Designing a minibinder against the transcriptional regulator SlyA

This site on SlyA, a transcriptional regulator from Alphaproteobacteria, posed a mixed chemical problem. Its helices placed aromatic and aliphatic side chains beside glutamates and arginines, so a binder had to cover a greasy patch while leaving nearby charges with water or a partner.

Target sequence: MNIAYPNVSVTMLVVDLARLLRRRFEAALADVETGLTAGEARTLFYVWRHPGQRQAALADIMFVEPMTLVGYLDSLEGSGLIKRCPDPKDKRAKLVELTPESNPLLERIGAALQSVRAKALEDIPEDDRAVLERLLQDMKDNLISEEGIGKRK

The starting binder, 90 residues long: GASPADVEVARRILSSGILVKLILSDPSPSARREYIEELRRLAARASGELREAITAVADYLEEHPNYFDAERLRRLLRLRRVAEEVVRSQ

The predicted pose of the binder on its target:
């Protein structure tokens, strides 16, 4: 006997939502007027999201080939928007940091991304948004945990 | 000319990344309250159009807890323009 009502599970809703959001964010970055390519704009946004991060780790986080990321970072550094310096804890690694010159471009990138976020959260009350954020963070933490491989209650 | 206090406030707005954070972040209610308080402190040190622009952002954030609309963005971008004009006038 299958007593489940036909509906989409919470985890499948998250997958579907991620695909919809990714598509809209990519379109917004391609359309933003910054003088940057979409890849460069995306890279600048990820540097902002992950301040002081190692270059190799950024490539992993962004799901891009290391040499492709190097090309974006070379362009952004040449434009004075980022700088790279040796990691004090491991001088073989380079850390990527924003310069203040990046602020106006990040603001335009943010403005372009804001319309996507506004559409997705339209008419959702602030208290519900806060609960949603907490629950999504909890789900993320469950999946990251090695001890959580066997499921959490 | 712009007062030294206005130039200092404007430079802080432009270089600190506060506008980037307010545009790109969806802060928790407590973090949003902290940003509003910082904006109020900056406005208290400012005068004229700069003070008005900072206050307009703080007021809107306080009155409109929904964090995505075009009016909030317009106020943030206006604040950037006004701050740039203050620094340039130096």
């Amino acid at each position: 006997m299958n007593i489940a009502y036909p509906n989409v599970s919470v985890t499948m809703l998250v997958v579907d939502l991620a695909r919809l959001l990714r598509r809209r964010f990519e379109a917004a970055l391609a359309d933003v007027e910054t003088g940057l390519t979409a890849g460069e704009a995306r890279t600048l946004f990820y540097v902002w999201r992950h301040p002081g991060q190692r270059q190799a780790a950024l490539a992993d986080i962004m799901f891009v080939e290391p040499m492709t990321l190097v090309g974006y970072l070379d362009s952004l550094e040449g434009s004075g928007l980022i700088k790279r310096c040796p990691d004090p804890k491991d001088k073989r690694a380079k850390l990527v940091e924003l310069t203040p010159e990046s602020n106006p471009l990040l603001e335009r990138i943010g403005a372009a991304l804001q319309s996507v976020r506004a559409k997705a959260l339209e008419d959702i009350p602030e208290d519900d948004r806060a609960v949603l954020e907490r629950l999504l963070q909890d789900m993320k933490d469950n999946l990251i945990s090695e001890e959580g491989i066997g499921k959490r209650k | 000319g712009a007062s030294p206090a206005d130039v200092e406030v404007a430079r802080r707005i432009l270089s600190s990344g506060i506008l980037v954070k307010l545009i790109l972040s969806d802060p928790s209610p407590s973090a949003r309250r902290e940003y509003i308080e910082e904006l109020r402190r900056l406005a208290a040190r400012a005068s004229g159009e700069l003070r008005e622009a900072i206050t307009a952002v703080a007021d809107y954030l306080e009155e409109h807890p929904n964090y995505f609309d075009a009016e909030r963005l317009r106020r943030l971008l206006r604040l950037r323009r006004v701050a740039e004009e203050v620094v340039r006038s130096q």

All structures and changes in binding were computed, and none was checked by experiment.

In the starting model, the binder's second helix laid Leu19, Val20, Ile23 and Leu24 across a target surface that included Phe45, Trp48, Leu106, Glu107 and Gly110. A binder loop carrying Tyr67 and Phe68 extended the interface. Each trial made substitutions in the template, meaning the best binder so far, which was replaced only when a variant scored above it.

1. Isoleucine 23 to lysine, with asparagine 66 to tryptophan, scored far below the template. Ile23 had rested on target Glu107 and Gly110, while Asn66 only grazed the target. The variant could not be placed reliably, but burying a charge against glycine was a plausible cost.

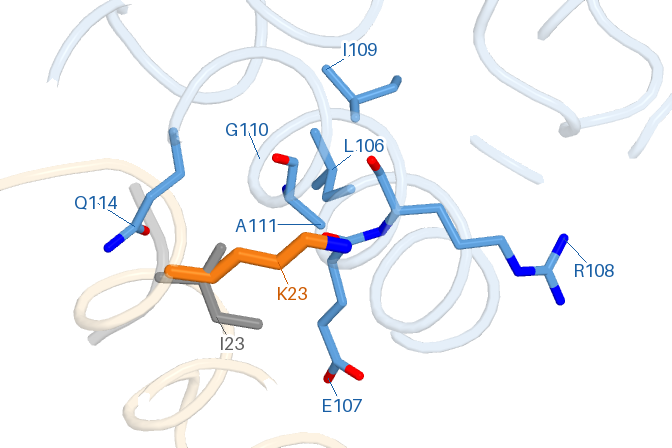
Isoleucine 23 to lysine, overlaid on the template's pose near target Glu107 and Gly110, with the old side chain gray, the new one orange and target residues blue. Dashes in these pictures mark polar contacts in a single prediction; some don't hold up in repeat predictions, and the text doesn't count them.

2. Leucine 19 to proline and tyrosine 67 to leucine lowered predicted affinity. Leu19 had touched target Glu107, and Tyr67 had met target Arg129 and made a backbone hydrogen bond to Gln114. No dependable pose emerged. Proline may have distorted the second helix, though losing the aromatic ring could also have mattered.

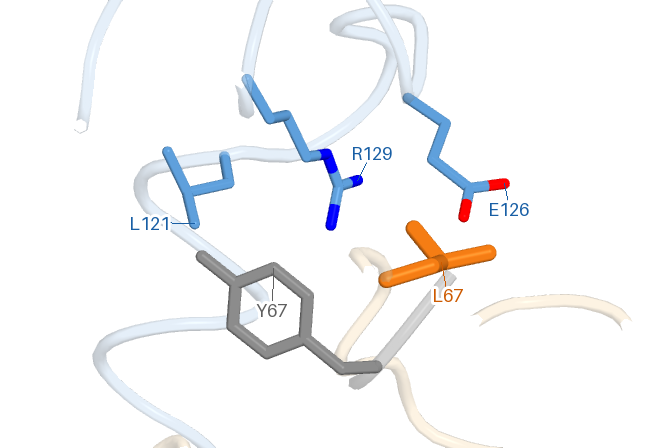
Tyrosine 67 to leucine, beside target Leu121, Glu126 and Arg129.

3. Leucine 14 to histidine, leucine 24 to methionine, proline 27 to leucine and phenylalanine 68 to alanine raised predicted affinity, giving a new template. His14 kept a backbone hydrogen bond to target Asn103 and added a hydrogen bond to Glu107, as a polar ring can. Met24 still covered target Phe45, Trp48 and Gly110 but lost a backbone bond to Arg117. Ala68 gave up most of phenylalanine's packing, and Leu27 made no lasting contact. The new hydrogen bond may have helped, but no substitution was tested alone.

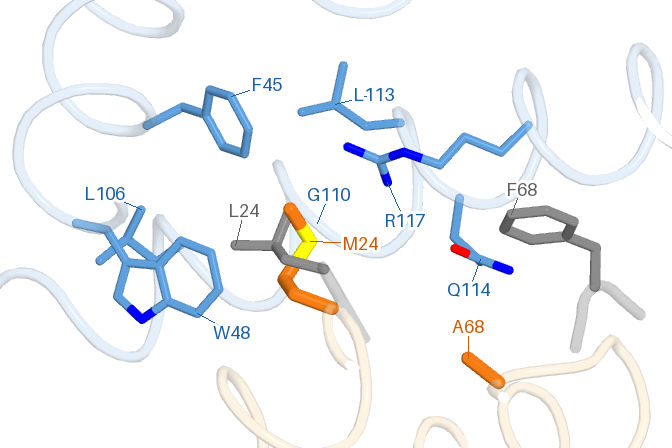
Leucine 24 to methionine and phenylalanine 68 to alanine, with target Phe45, Trp48, Gln114 and Arg117.

4. Histidine 14 to arginine plus glycine 17 to arginine was predicted to be severely damaging. His14 had bonded to target Asn103 and Glu107, and Gly17 had brushed Asn103. The new contacts were uncertain; two long cations may have crowded this corner, or the loop may have needed glycine's flexibility.

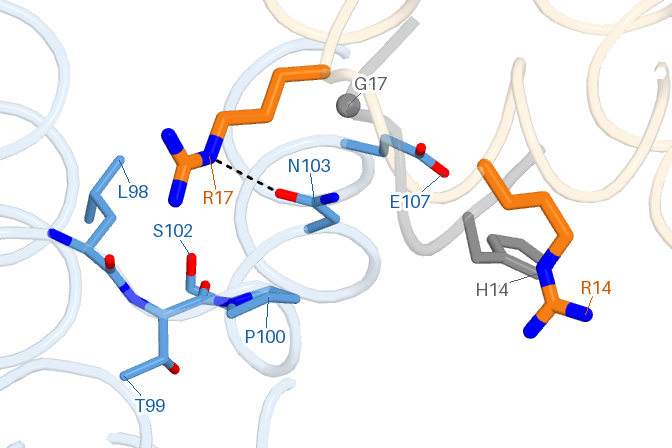
Glycine 17 and histidine 14 to arginine, near target Pro100, Asn103 and Glu107.

5. With methionine 24 to tryptophan and arginine 80 to glutamine, predicted affinity fell. Met24 had fitted against the target's aromatic pair, Phe45 and Trp48, and Arg80 against its Glu107. Without a trustworthy pose, excess bulk at 24 and the lost charge at 80 both remained possible causes.

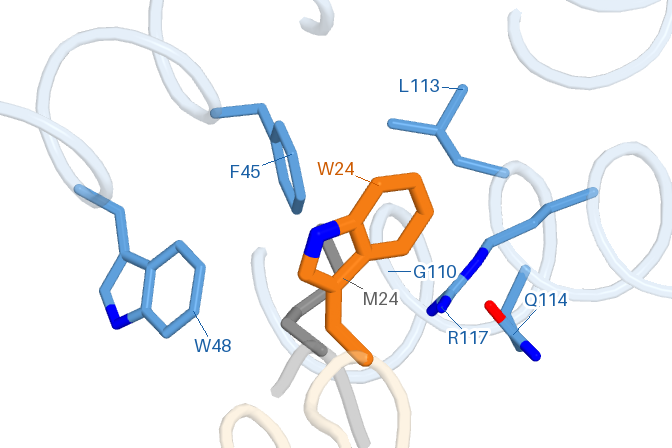
Methionine 24 to tryptophan, facing target Phe45, Trp48 and Gly110.

6. Leucine 19 to glutamine, isoleucine 23 to leucine, methionine 24 to tryptophan and arginine 80 to leucine scored far below the template. Three of the replaced residues had lain against target Glu107. Reshaping them together probably disturbed the central packing, although the model offered no clear arrangement to inspect.

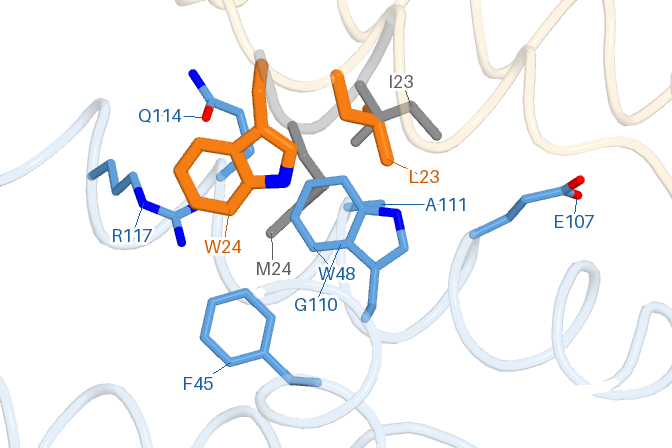
Methionine 24 to tryptophan and isoleucine 23 to leucine, overlaid on the template's pose by target Phe45, Trp48 and Glu107.

7. Leucine 19 to alanine and isoleucine 23 to alanine made predicted affinity fall sharply. Both original side chains had contacted target Glu107, and Ile23 also covered Gly110. The variant found no settled position. Alanine suits helices, so lost packing seemed a likelier cause than a broken helix.

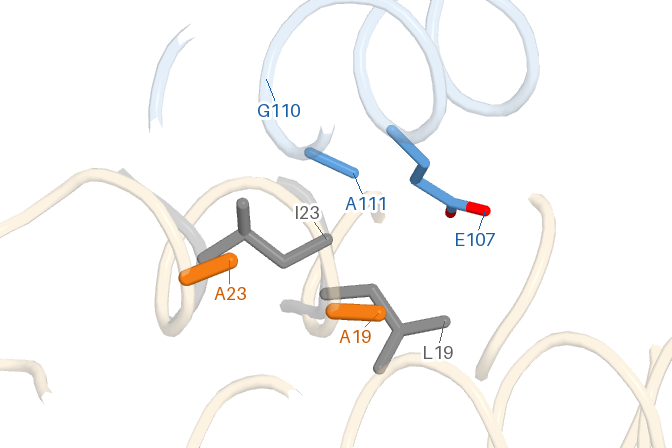
Isoleucine 23 and leucine 19 to alanine, overlaid on the template's pose by target Glu107, Gly110 and Ala111.

8. After serine 15 to threonine, glycine 17 to tyrosine and isoleucine 23 to lysine, predicted affinity was much lower. Ser15 and Gly17 had bordered target Asn103, and their replacements could not be located with confidence. Lysine again appeared in a large loss, suggesting, without isolating the effect, that charge suited position 23 poorly.

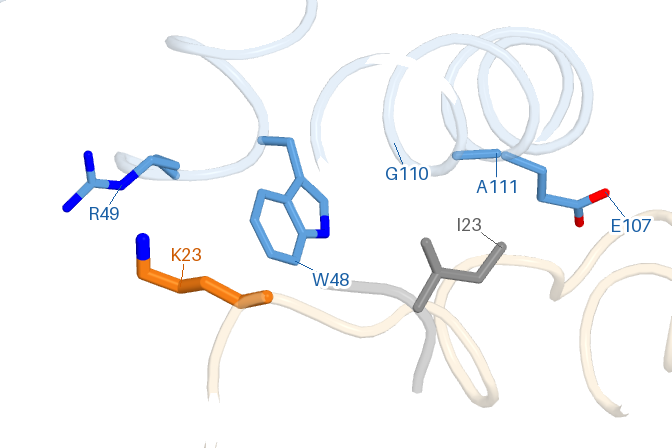
Isoleucine 23 to lysine, overlaid on the template's pose near target Trp48, Glu107 and Gly110.

9. Methionine 24 to leucine, alanine 68 to glycine and arginine 80 to asparagine were predicted to be highly damaging. No reliable complex resulted. Leucine had fitted position 24 in the starting binder, so suspicion also fell on a loosened loop at 68 and the loss of arginine's reach toward target Glu107.

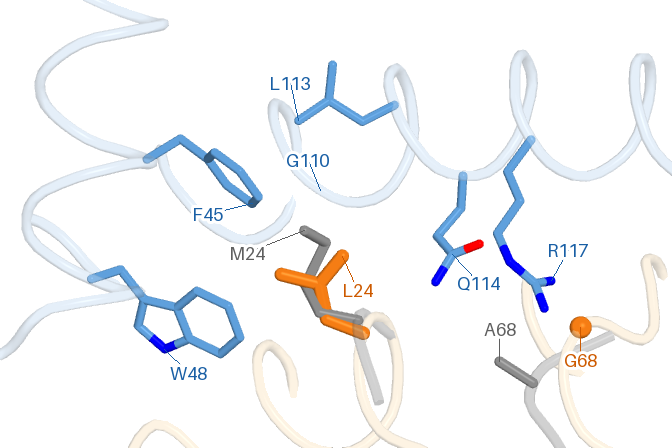
Methionine 24 to leucine and alanine 68 to glycine, with target Phe45, Trp48 and Gln114.

10. Isoleucine 23 to phenylalanine, alanine 44 to glutamate and asparagine 66 to serine were predicted to be tolerated, leaving the template in place. Phe23 kept isoleucine's contacts and added target Ala111 and a backbone bond to Arg117. Ser66 lost a hydrogen bond to target Glu126, and binder Glu44 had no stable partner on the target. Gains and losses may have cancelled.

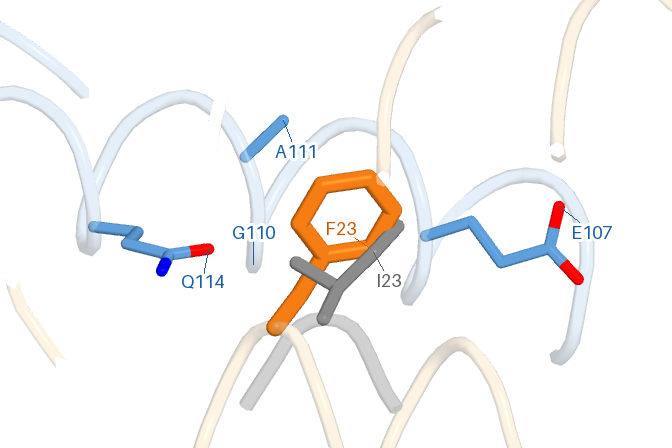
Isoleucine 23 to phenylalanine, beside target Glu107, Gly110 and Ala111.

11. Methionine 24 to leucine with asparagine 66 to proline scored below the template. The geometry was unresolved, but proline could not donate a hydrogen bond to target Glu126 as asparagine could. Branched leucine may also have adapted less well than methionine to the target's aromatic pair.

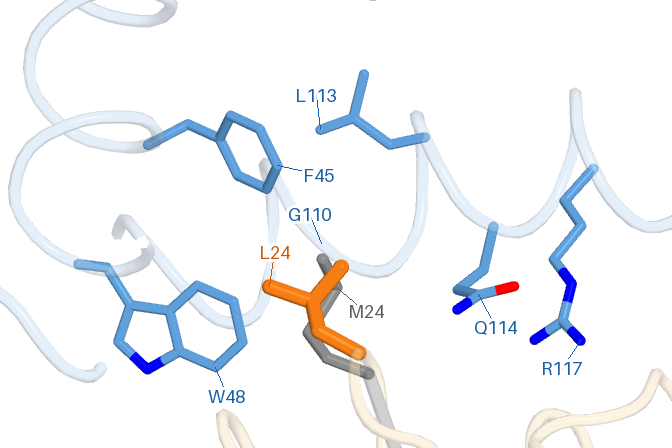
Methionine 24 to leucine, facing target Phe45, Trp48 and Gly110.

12. Histidine 14 to leucine, serine 15 to glutamate, methionine 24 to phenylalanine and asparagine 66 to serine left predicted affinity about level and were not kept. Phe24 extended its packing to target Leu106 and Ile109. Hydrogen bonds to target Glu107 and Glu126 disappeared, perhaps offsetting that wider coverage.

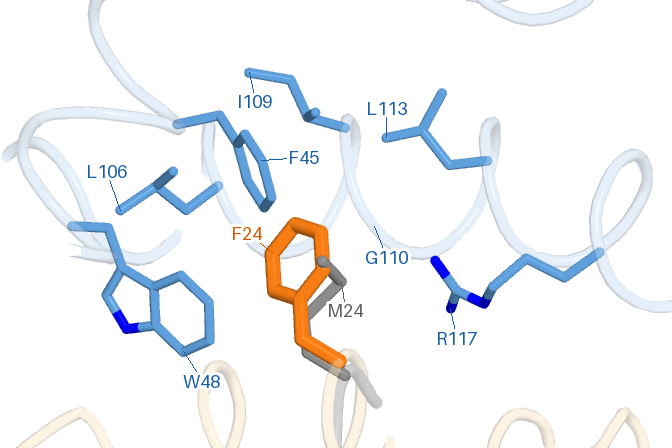
Methionine 24 to phenylalanine, among target Phe45, Trp48, Leu106 and Ile109.

13. With leucine 19 to tyrosine and tyrosine 67 to valine, predicted affinity fell steeply. The original residues had leaned on target Glu107 and Glu126, respectively. Tyrosine may have been too bulky at 19, or valine too short at 67, but no credible pose was available to tell.

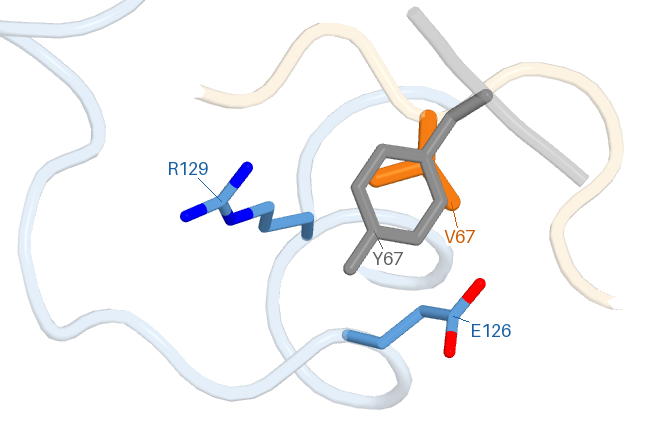
Tyrosine 67 to valine, near target Glu126 and Arg129.

14. Isoleucine 23 to valine and asparagine 66 to histidine were predicted to be advantageous and were carried forward. Val23 still covered target Gly110 but no longer reached Glu107. His66 hydrogen-bonded to target Glu133 in place of Glu126, while binder His14 gained packing against target Pro100 and Pro104. The benefit may have come from these outer contacts.

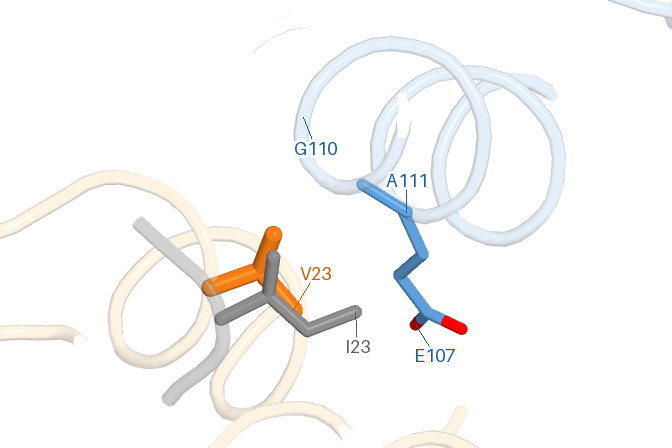
Isoleucine 23 to valine, beside target Glu107, Gly110 and Ala111.

15. Methionine 24 to phenylalanine and alanine 70 to glutamate gave lower predicted affinity. Phe24 retained methionine's contacts and added target Ile109, while Glu70, like alanine, merely skimmed target Gln114. The contacts did not explain the loss.

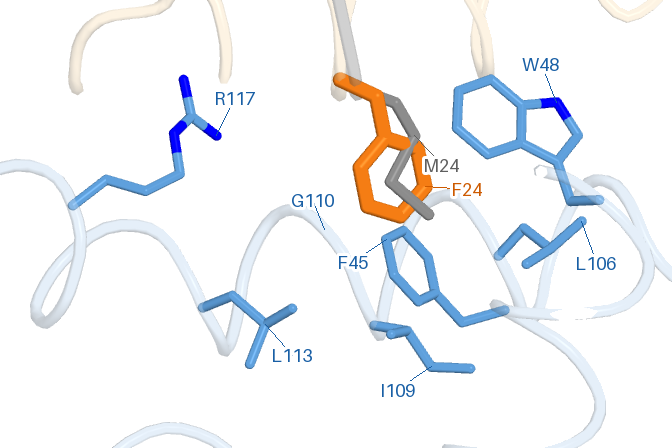
Methionine 24 to phenylalanine, with target Phe45, Trp48 and Ile109.

16. Valine 23 to arginine and tyrosine 67 to phenylalanine scored far below the template. Val23 had covered target Gly110, and Tyr67 had hydrogen-bonded to the backbone of target Ala130. The variant's placement was uncertain; a buried charge and a missing hydroxyl were both reasonable suspects.

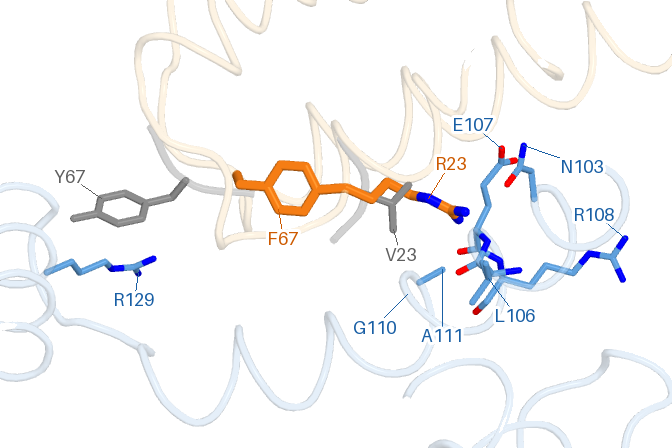
Valine 23 to arginine and tyrosine 67 to phenylalanine, overlaid on the template's pose by target Glu107, Gly110 and Arg129.

17. With serine 15 to glutamate, valine 23 to isoleucine and leucine 73 to valine, predicted affinity rose greatly, and the variant became the template. Ile23 regained contact with target Glu107, Val73 kept leucine's contacts with target Ala111 and Gln114, and Glu15 only brushed target Pro100 and Asn103. Restored packing may have contributed, but these modest changes did not account for so large a gain.

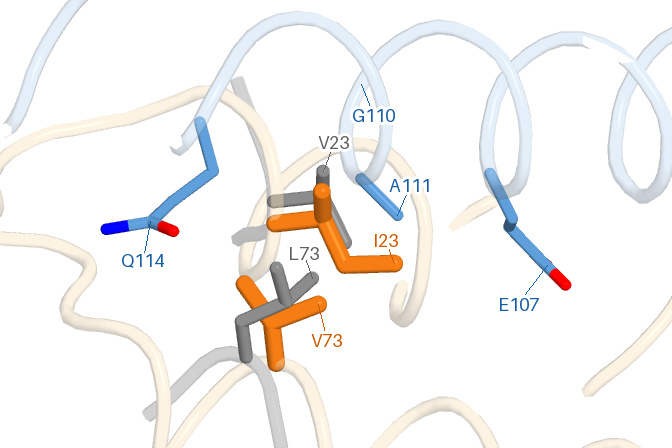
Valine 23 to isoleucine and leucine 73 to valine, with target Glu107, Gly110, Ala111 and Gln114.

That last variant was the best overall and scored far above the start. It carried seven net changes: His14, Glu15, Met24, Leu27, His66, Ala68 and Val73.

Final sequence: GASPADVEVARRIHESGILVKLIMSDLSPSARREYIEELRRLAARASGELREAITAVADYLEEHPHYADAERVRRLLRLRRVAEEVVRSQ

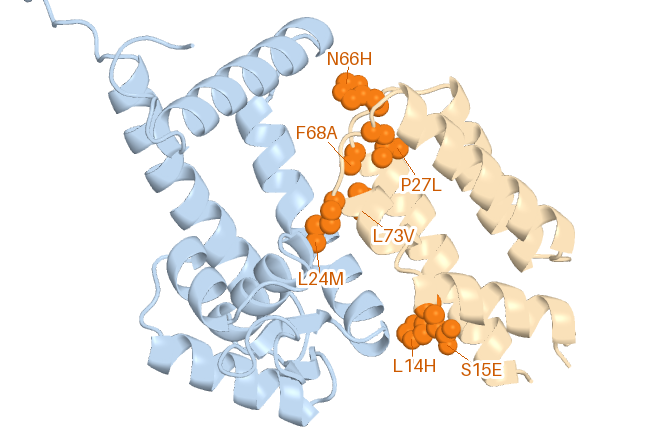
The final complex, with the target pale blue, the binder pale orange and side chains that differ from the start as orange spheres.

The predictions favored a nonpolar face on the binder's second helix: Leu19 against target Glu107, Val20 against Trp48 and Leu106, Ile23 over Gly110, and flexible Met24 against Phe45 and Trp48. Val20 was never varied. Position 23 also accommodated valine or phenylalanine, whereas an aromatic residue at 24 never came with a gain.

Around that core, the favored design placed His14 at target Asn103, His66 and Tyr67 at target Glu126, a small hydrophobic Val73 on target Ala111, and Arg80 in a salt bridge with target Glu107. The predictions argued against lysine, arginine or alanine at binder position 23, tryptophan at 24, bulky residues at 17, and replacing Leu19, Tyr67 or Arg80. Because substitutions always came in groups, these preferences were inferred from recurring patterns.